Mutational analysis of a minibinder against Sm D3

The starting design was a 93-residue minibinder directed at small nuclear ribonucleoprotein Sm D3 from Peronosporaceae. All structures and effects on binding reported here were computational judgements of a modelled interface, and none was measured.

Target sequence: MAVTGKRGVGIPTILLHDGEGTIVSIEMKTGETYRGLLDETEDNMNCVMKDAVRTDINGNTSQVEQVYLRGSQILFIVFPDIYPLQPNVTIHISLG

Starting binder sequence: PPPPVLIKGEIKKPNGKVVRYKEPLEDADEKEVLRIILRIAREAKKRRKPGKKKKVKARIERDKDRRRIIYDVIIEVDENGNITIFIKIRIEN

This is the structural model for those sequences.
């Protein structure tokens, strides 16, 4: 797990990296929510989601084949099944 | 200079008791904080009465590079044993 300079804020990055390949929910500071496959992650919390459902602040949904999310705009992430050997553990992490 | 690495935390139990801990870790990283959180969650599930909900609040503090990192953690175990962990991270100067 990458921690910038070994001593950066690592729990969000650790969870994001461990969550690659899982279905996650991400809420943006702007209020929209994406639920889909967490495909790629970066140490600064930027990430790519695939096959996502976008829900806007009014509750309207749309399909998004791929979206790049900037880590600075993420409000929180829900990891509903991140550790399969520890089933039924959901982690909500707030970045804000 | 003395090692500055200390992870401090407190757990507030439902009966009002507060459990405090300190771990002097020269090479502490965020993985150890995450392990502590997961351990608290597993112990909460283990000690819960079957069919009952349980809620645990914890605050973990870590000093790094002249900054204090605060982890506010809420752990909920529902009546079926499902665990939900809420983590809020703040940085203070």
């Amino acid at each position: 797990m990458a921690v910038t300079g070994k001593r950066g804020v690592g729990i969000p990055t650790i969870l994001l990296h461990d969550g690659e390949g899982t279905i996650v929910s991400i809420e943006m500071k702007t209020g929209e929510t994406y639920r889909g496959l967490l495909d790629e992650t970066e140490d600064n919390m930027n990430c790519v989601m695939k096959d996502a459902v976008r829900t806007d602040i009014n509750g309207n949904t749309s399909q998004v084949e791929q979206v790049y999310l900037r880590g600075s705009q993420i409000l929180f992430i829900v990891f509903p099944d991140i550790y399969p050997l520890q089933p039924n553990v959901t982690i909500h992490i707030s970045l804000g | 200079p003395p090692p500055p690495v200390l992870i401090k935390g407190e757990i507030k139990k439902p009966n009002g008791k507060v459990v405090r801990y300190k771990e002097p870790l020269e090479d502490a990283d965020e993985k150890e904080v995450l392990r502590i959180i997961l351990r608290i969650a597993r112990e909460a599930k283990k000690r819960r009465k079957p069919g009952k909900k349980k809620k645990v609040k914890a605050r973990i503090e870590r000093d790094k590079d002249r900054r204090r990192i605060i982890y506010d953690v809420i752990i909920e175990v529902d009546e079926n044993g499902n665990i939900t962990i809420f983590i809020k991270i703040r940085i203070e100067n």

The binder's fifth strand paired with a target strand, with Ile83, Ile85 and Ile87 making backbone hydrogen bonds along target Asn88 to Ser94. Its first helix laid Glu30, Lys31, Val33 and Leu34 against the helical patch around target Ile11, Ile14 and Leu15, while Leu38 met target Tyr83 and Arg42 hydrogen-bonded to target Gln86. Each candidate was made from, and compared with, the best design so far, termed the parent. All mutations refer to the binder.

(1) E30V lowered predicted affinity. Glu30, in the first helix, had rested against target Gly10 and Ile11, whereas the valine candidate could not be placed reliably. A short, β-branched side chain may have suited this helical position poorly.

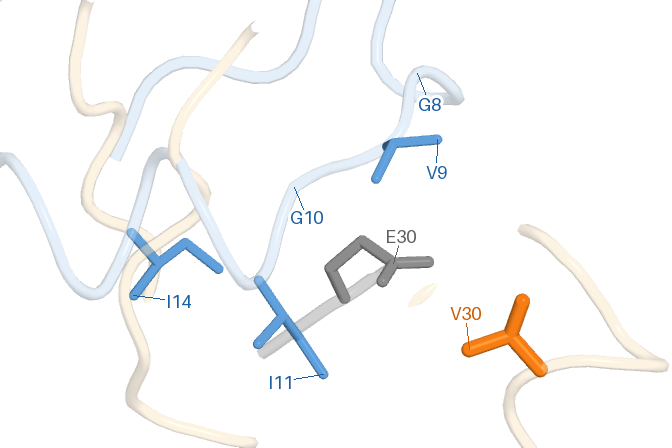
E30V overlaid on the parent's pose near target Gly10, Ile11 and Ile14, with the old side chain gray, the new one orange and target residues blue. Here and below, any dashes link polar atoms that lie close in one sampled model; the text goes by what most predictions agree on, which may be fewer bonds.

(2) With I89Q, predicted affinity rose sharply. Both side chains at this fifth-strand position touched target Pro12. Elsewhere, Ile87 gained contact with target Ile11, while Glu30 lost it and Asn82 drew away from target Asn88. These small shifts did not explain so large a gain. The candidate became the parent.

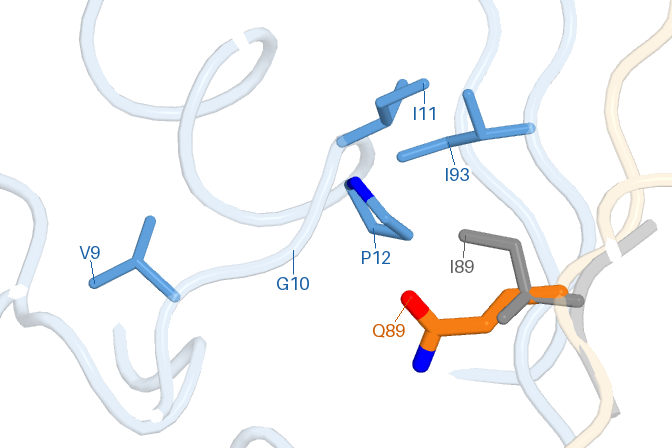
I89Q beside target Ile11, Pro12 and Ile93.

(3) K31R + K64T + I85T + I87V was predicted to be highly damaging, and no dependable binding mode emerged. Lys31 had touched target Ile14, and Lys64 had no steady partner. Ile85 had packed against target Val89 and Ile91, and Ile87 against Ile11. Shrinking both isoleucines plausibly weakened the hydrophobic face of the paired strand, although no mutation was isolated.

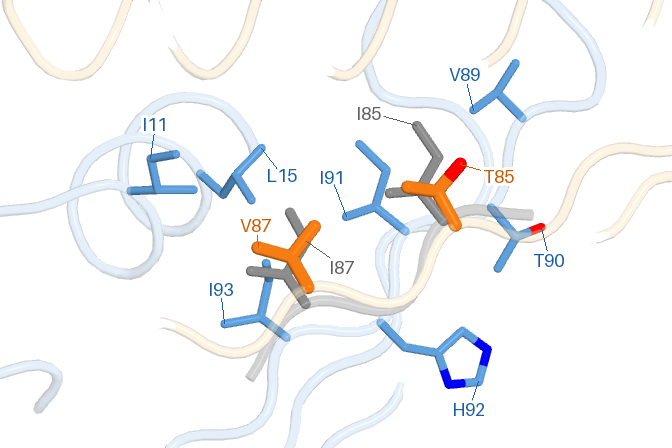
I85T and I87V near target Ile11, Val89, Ile91 and Ile93.

(4) The I83M + I87F candidate was predicted to bind far more weakly, and its placement was uncertain. The two isoleucines had paired with the target backbone while contacting target Val89 and Ile11, respectively. Both replacements were hydrophobic, suggesting that shape or the strand preference of a β-branched residue also mattered.

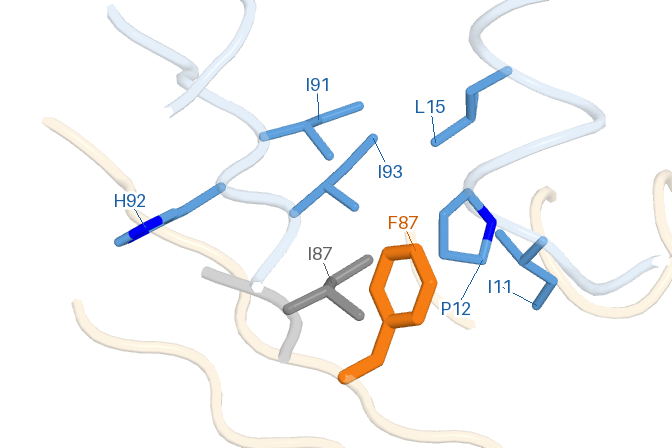
I87F near target Ile11, Leu15, Ile91 and Ile93.

(5) Predicted binding was greatly reduced by E30Y + K64R, which left no trustworthy model of the complex. Glu30 had touched target Gly10, while Lys64 had no stable contact. The aromatic ring seemed a likelier cause than the conservative exchange of positive residues, but the two were not separated.

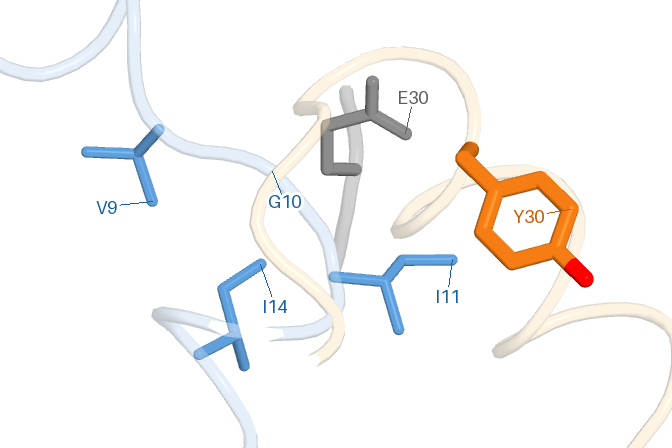
E30Y superposed on the parent's pose near target Gly10, Ile11 and Ile14.

(6) K64Y + T84N was predicted to be strongly advantageous. In the fifth strand, Thr84 had only grazed target Thr90 and His92, whereas Asn84 hydrogen-bonded to His92, perhaps because its amide reached farther. Tyr64, in the third strand, still lacked a steady partner, and Glu30 regained contact with target Ile11. The new bond was a plausible source of the gain, though untested alone. Both mutations were carried forward.

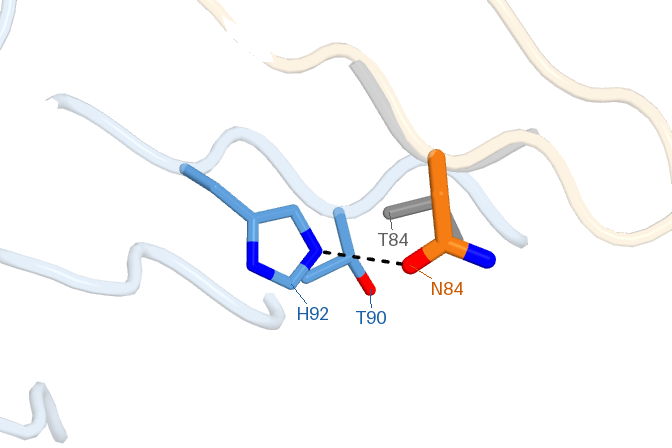
T84N beside target Thr90 and His92.

(7) R42M left predicted binding essentially unchanged. Methionine packed against target Gln86, to which this helical arginine had hydrogen-bonded, so the bond appeared replaceable by nonpolar contact. The parent kept Arg42.

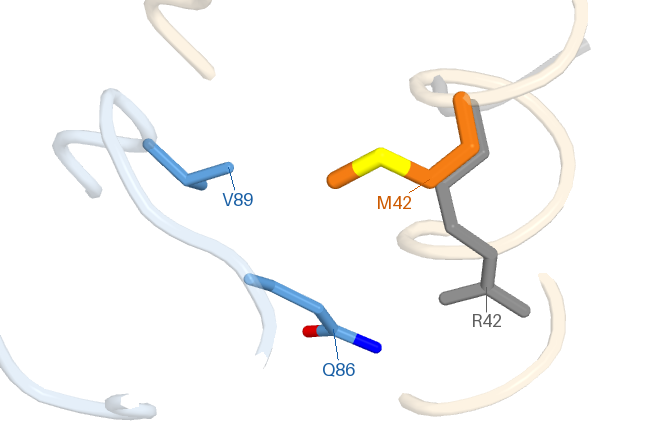
R42M near target Gln86 and Val89.

(8) For E30I + L34R + L38Q + N82M, predicted affinity fell steeply, and the binder had no well-defined position. Leu34 and Leu38 had covered target Leu15 and Tyr83, Glu30 had touched Gly10 and Ile11, and Asn82 had only brushed Asn88. Placing charged and polar groups on the helix's hydrophobic face was probably costly, although isoleucine at position 30 may have shared valine's drawback.

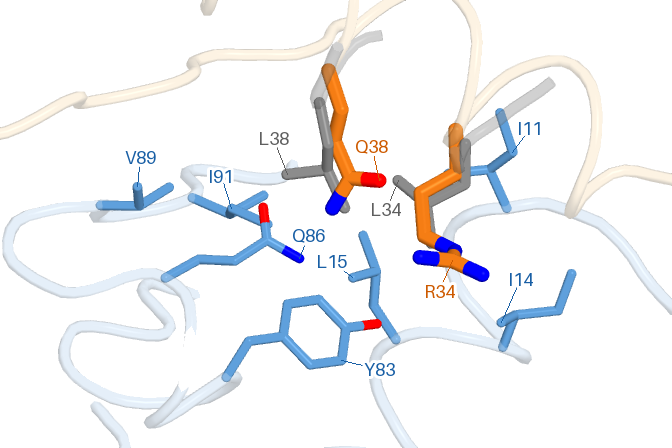
L34R and L38Q overlaid on the parent's pose near target Leu15, Tyr83 and Ile91.

(9) E30Y + Y71F was predicted to be very harmful. Tyr30 extended the contacts of Glu30 to target Val9 and Ile14, and Leu34 reached target Tyr83. In the fourth strand, Phe71 still touched target Ile11 but lacked the hydroxyl that had bonded to its backbone. The bond from Arg42 to target Gln86 also disappeared. Broader packing evidently did not ensure a better prediction.

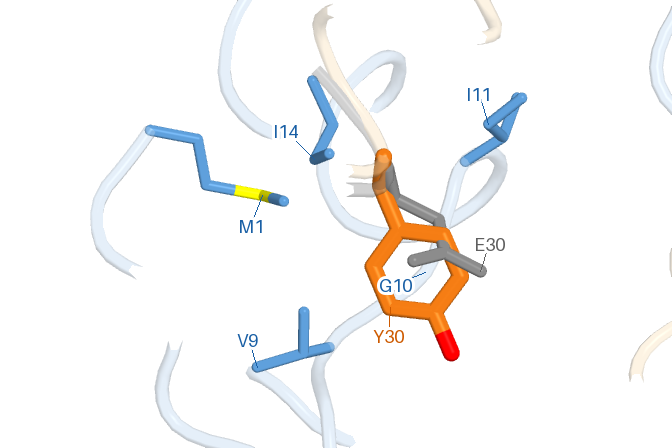
E30Y among target Val9, Gly10, Ile11 and Ile14.

(10) Much weaker binding was predicted for E30V + F86N. Val30 touched target Ile11 and Ile14 instead of Gly10 and Ile11, and Asn86 met target His92 as the larger phenylalanine had. Tyr71 gained contact with target Pro12, and Gln89 a backbone bond to Ser94, but Val33 left target Ile11 and Asn84 lost its bond to His92. Valine had already been unfavorable alone, so the contribution of F86N remained unclear.

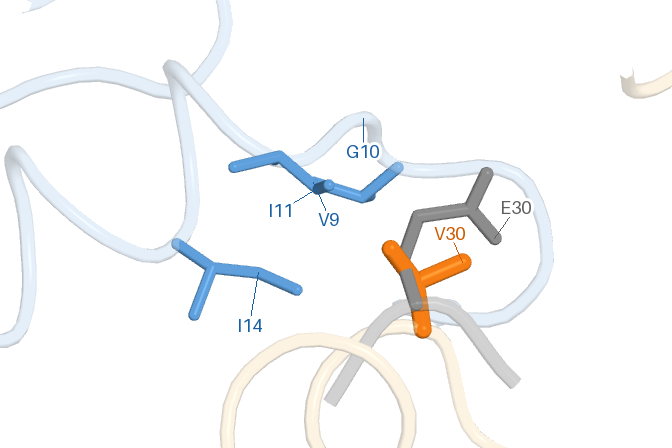
E30V near target Gly10, Ile11 and Ile14.

(11) D29E + E30F + Y71A + F86M greatly reduced predicted binding and gave no credible arrangement of the chains. Asp29, in a loop, had no steady contact, but Glu30 and Tyr71 had both met target Ile11, and Phe86 had rested on His92. Removing the ring at position 71 may have left a gap beside Ile11, among other possible causes.

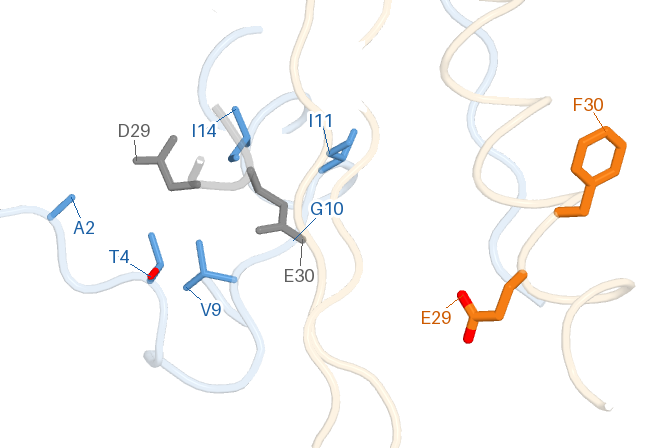
D29E and E30F superposed on the parent's pose near target Val9, Gly10, Ile11 and Ile14.

(12) K31F + L34R + L38F + I87V was predicted to be severely damaging, with the docking unresolved. The original residues had contacted target Ile14, Leu15, Tyr83 and Ile93, respectively. L34R and I87V had each appeared in an earlier unfavorable combination, consistent with a cost for burying charge or trimming the strand's packing, though neither was tested singly.

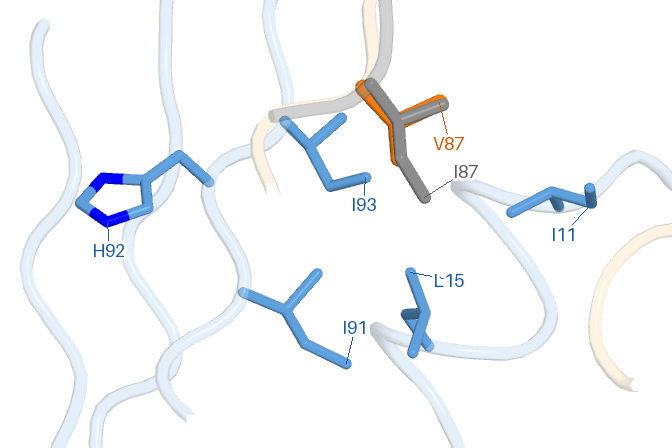
I87V overlaid on the parent's pose near target Leu15, Ile91 and Ile93.

(13) P2Y was predicted to be tolerated, with no clear gain. Pro2 had no steady partner, whereas tyrosine hydrogen-bonded to the backbone of target Gly5 and Arg7 and lay against Arg7. Contacts between two probably flexible chain ends may have been worth little. The mutation was not retained.

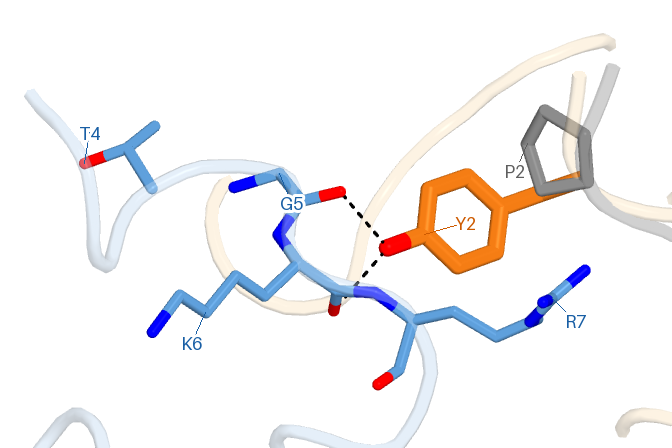
P2Y beside target Gly5, Lys6 and Arg7.

(14) Predicted binding was improved by E30Q + K31R + K49P + K88H. Arg31 kept the contact with target Ile14 and added a salt bridge to Asp18, a natural partner for its guanidinium group. His88 added a hydrogen bond to target Ser94, which lysine had merely touched. Gln30 only skimmed the target helix, and position 49 remained without a steady partner. Elsewhere, Arg62 bonded to the backbone of target Arg7, Tyr64 reached Gly8, and Tyr71 replaced Gln89 against Pro12. The new polar contacts may have contributed, but credit could not be divided. This candidate became the parent.

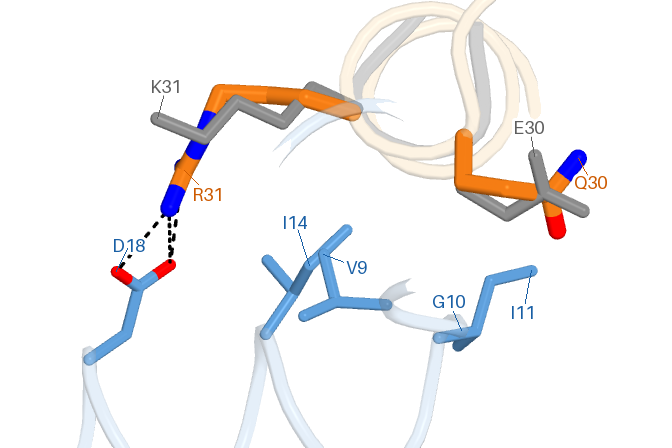
E30Q and K31R near target Gly10, Ile11, Ile14 and Asp18.

(15) With Q30K + R31K + Y71H + I83Y, predicted affinity dropped markedly, and no convincing complex was obtained. Gln30 had made only light contact, but the other mutations replaced the arginine bridging to target Asp18, the tyrosine over Ile11 and Pro12, and the isoleucine against Val89. Any of these could have been responsible.

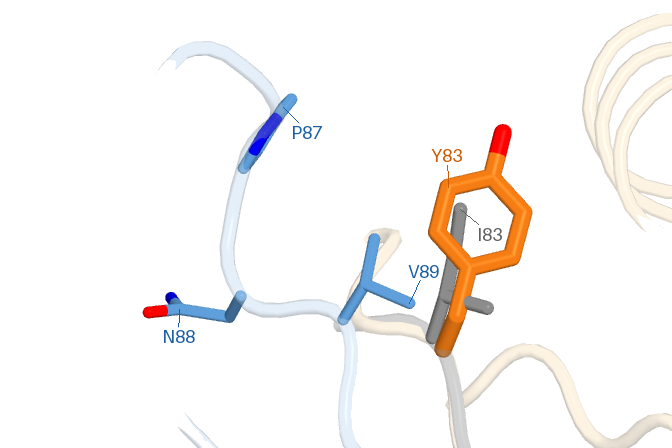
I83Y near target Pro87, Asn88 and Val89.

(16) The R31K + R62K + F86Q + I87M candidate was predicted to bind much more weakly and could not be positioned with confidence. The arginines had engaged target Asp18 and the backbone of Arg7, while Phe86 and Ile87 had packed against His92 and Ile93. Lysine preserved charge but offered fewer hydrogen-bond donors, and the strand mutations may also have loosened packing.

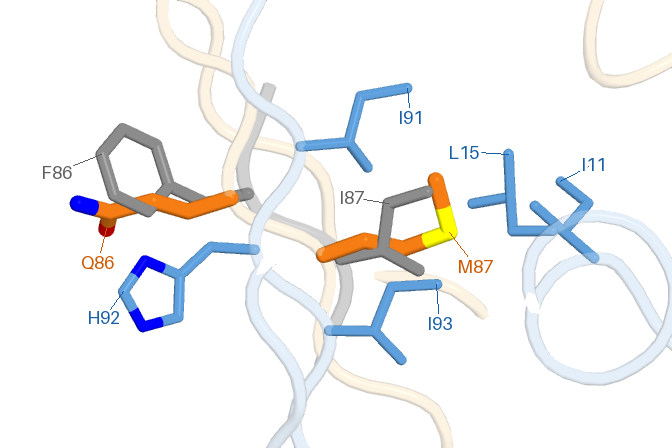
F86Q and I87M near target Ile91, His92 and Ile93.

The best design was candidate 14, carrying E30Q + K31R + K49P + K64Y + T84N + K88H + I89Q relative to the start. It was predicted to bind far more tightly than the starting design, through a confidently modelled interface.

Final binder sequence: PPPPVLIKGEIKKPNGKVVRYKEPLEDADQREVLRIILRIAREAKKRRPPGKKKKVKARIERDYDRRRIIYDVIIEVDENGNINIFIHQRIEN

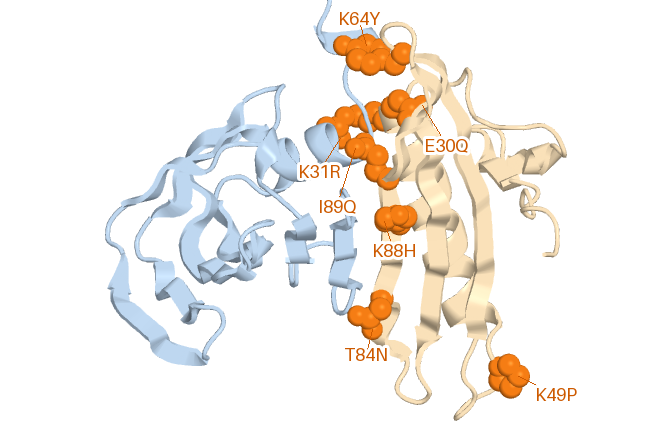
The final complex, with the target pale blue, the binder pale orange and side chains that differ from the start as orange spheres.

Overall, the predictions favored a strand paired along target Asn88 to Ser94, with isoleucines at binder positions 83, 85 and 87 against target Val89, Ile91 and Ile93. Between and beyond these, the preferred design used Asn84 and Phe86 at target His92, and His88 at Ser94. Glutamine rather than isoleucine at position 89 was the one gain traced to a single mutation. The target's Ile11, Pro12, Leu15 and Tyr83 were best met by the hydrophobic surfaces of binder Val33, Leu34, Leu38 and Tyr71, bordered by Arg31 at target Asp18 and by Arg62 and Tyr64 at the backbone of Arg7 and Gly8. Position 42 accepted arginine or methionine, and extra contacts from position 2 brought no clear benefit. The predictions disfavored valine at position 30 and, on the weaker evidence of combined mutations, other hydrophobic or aromatic residues there, charged or polar replacements for the helix leucines, substitution of Tyr71 or Phe86, and reshaping of the three strand isoleucines.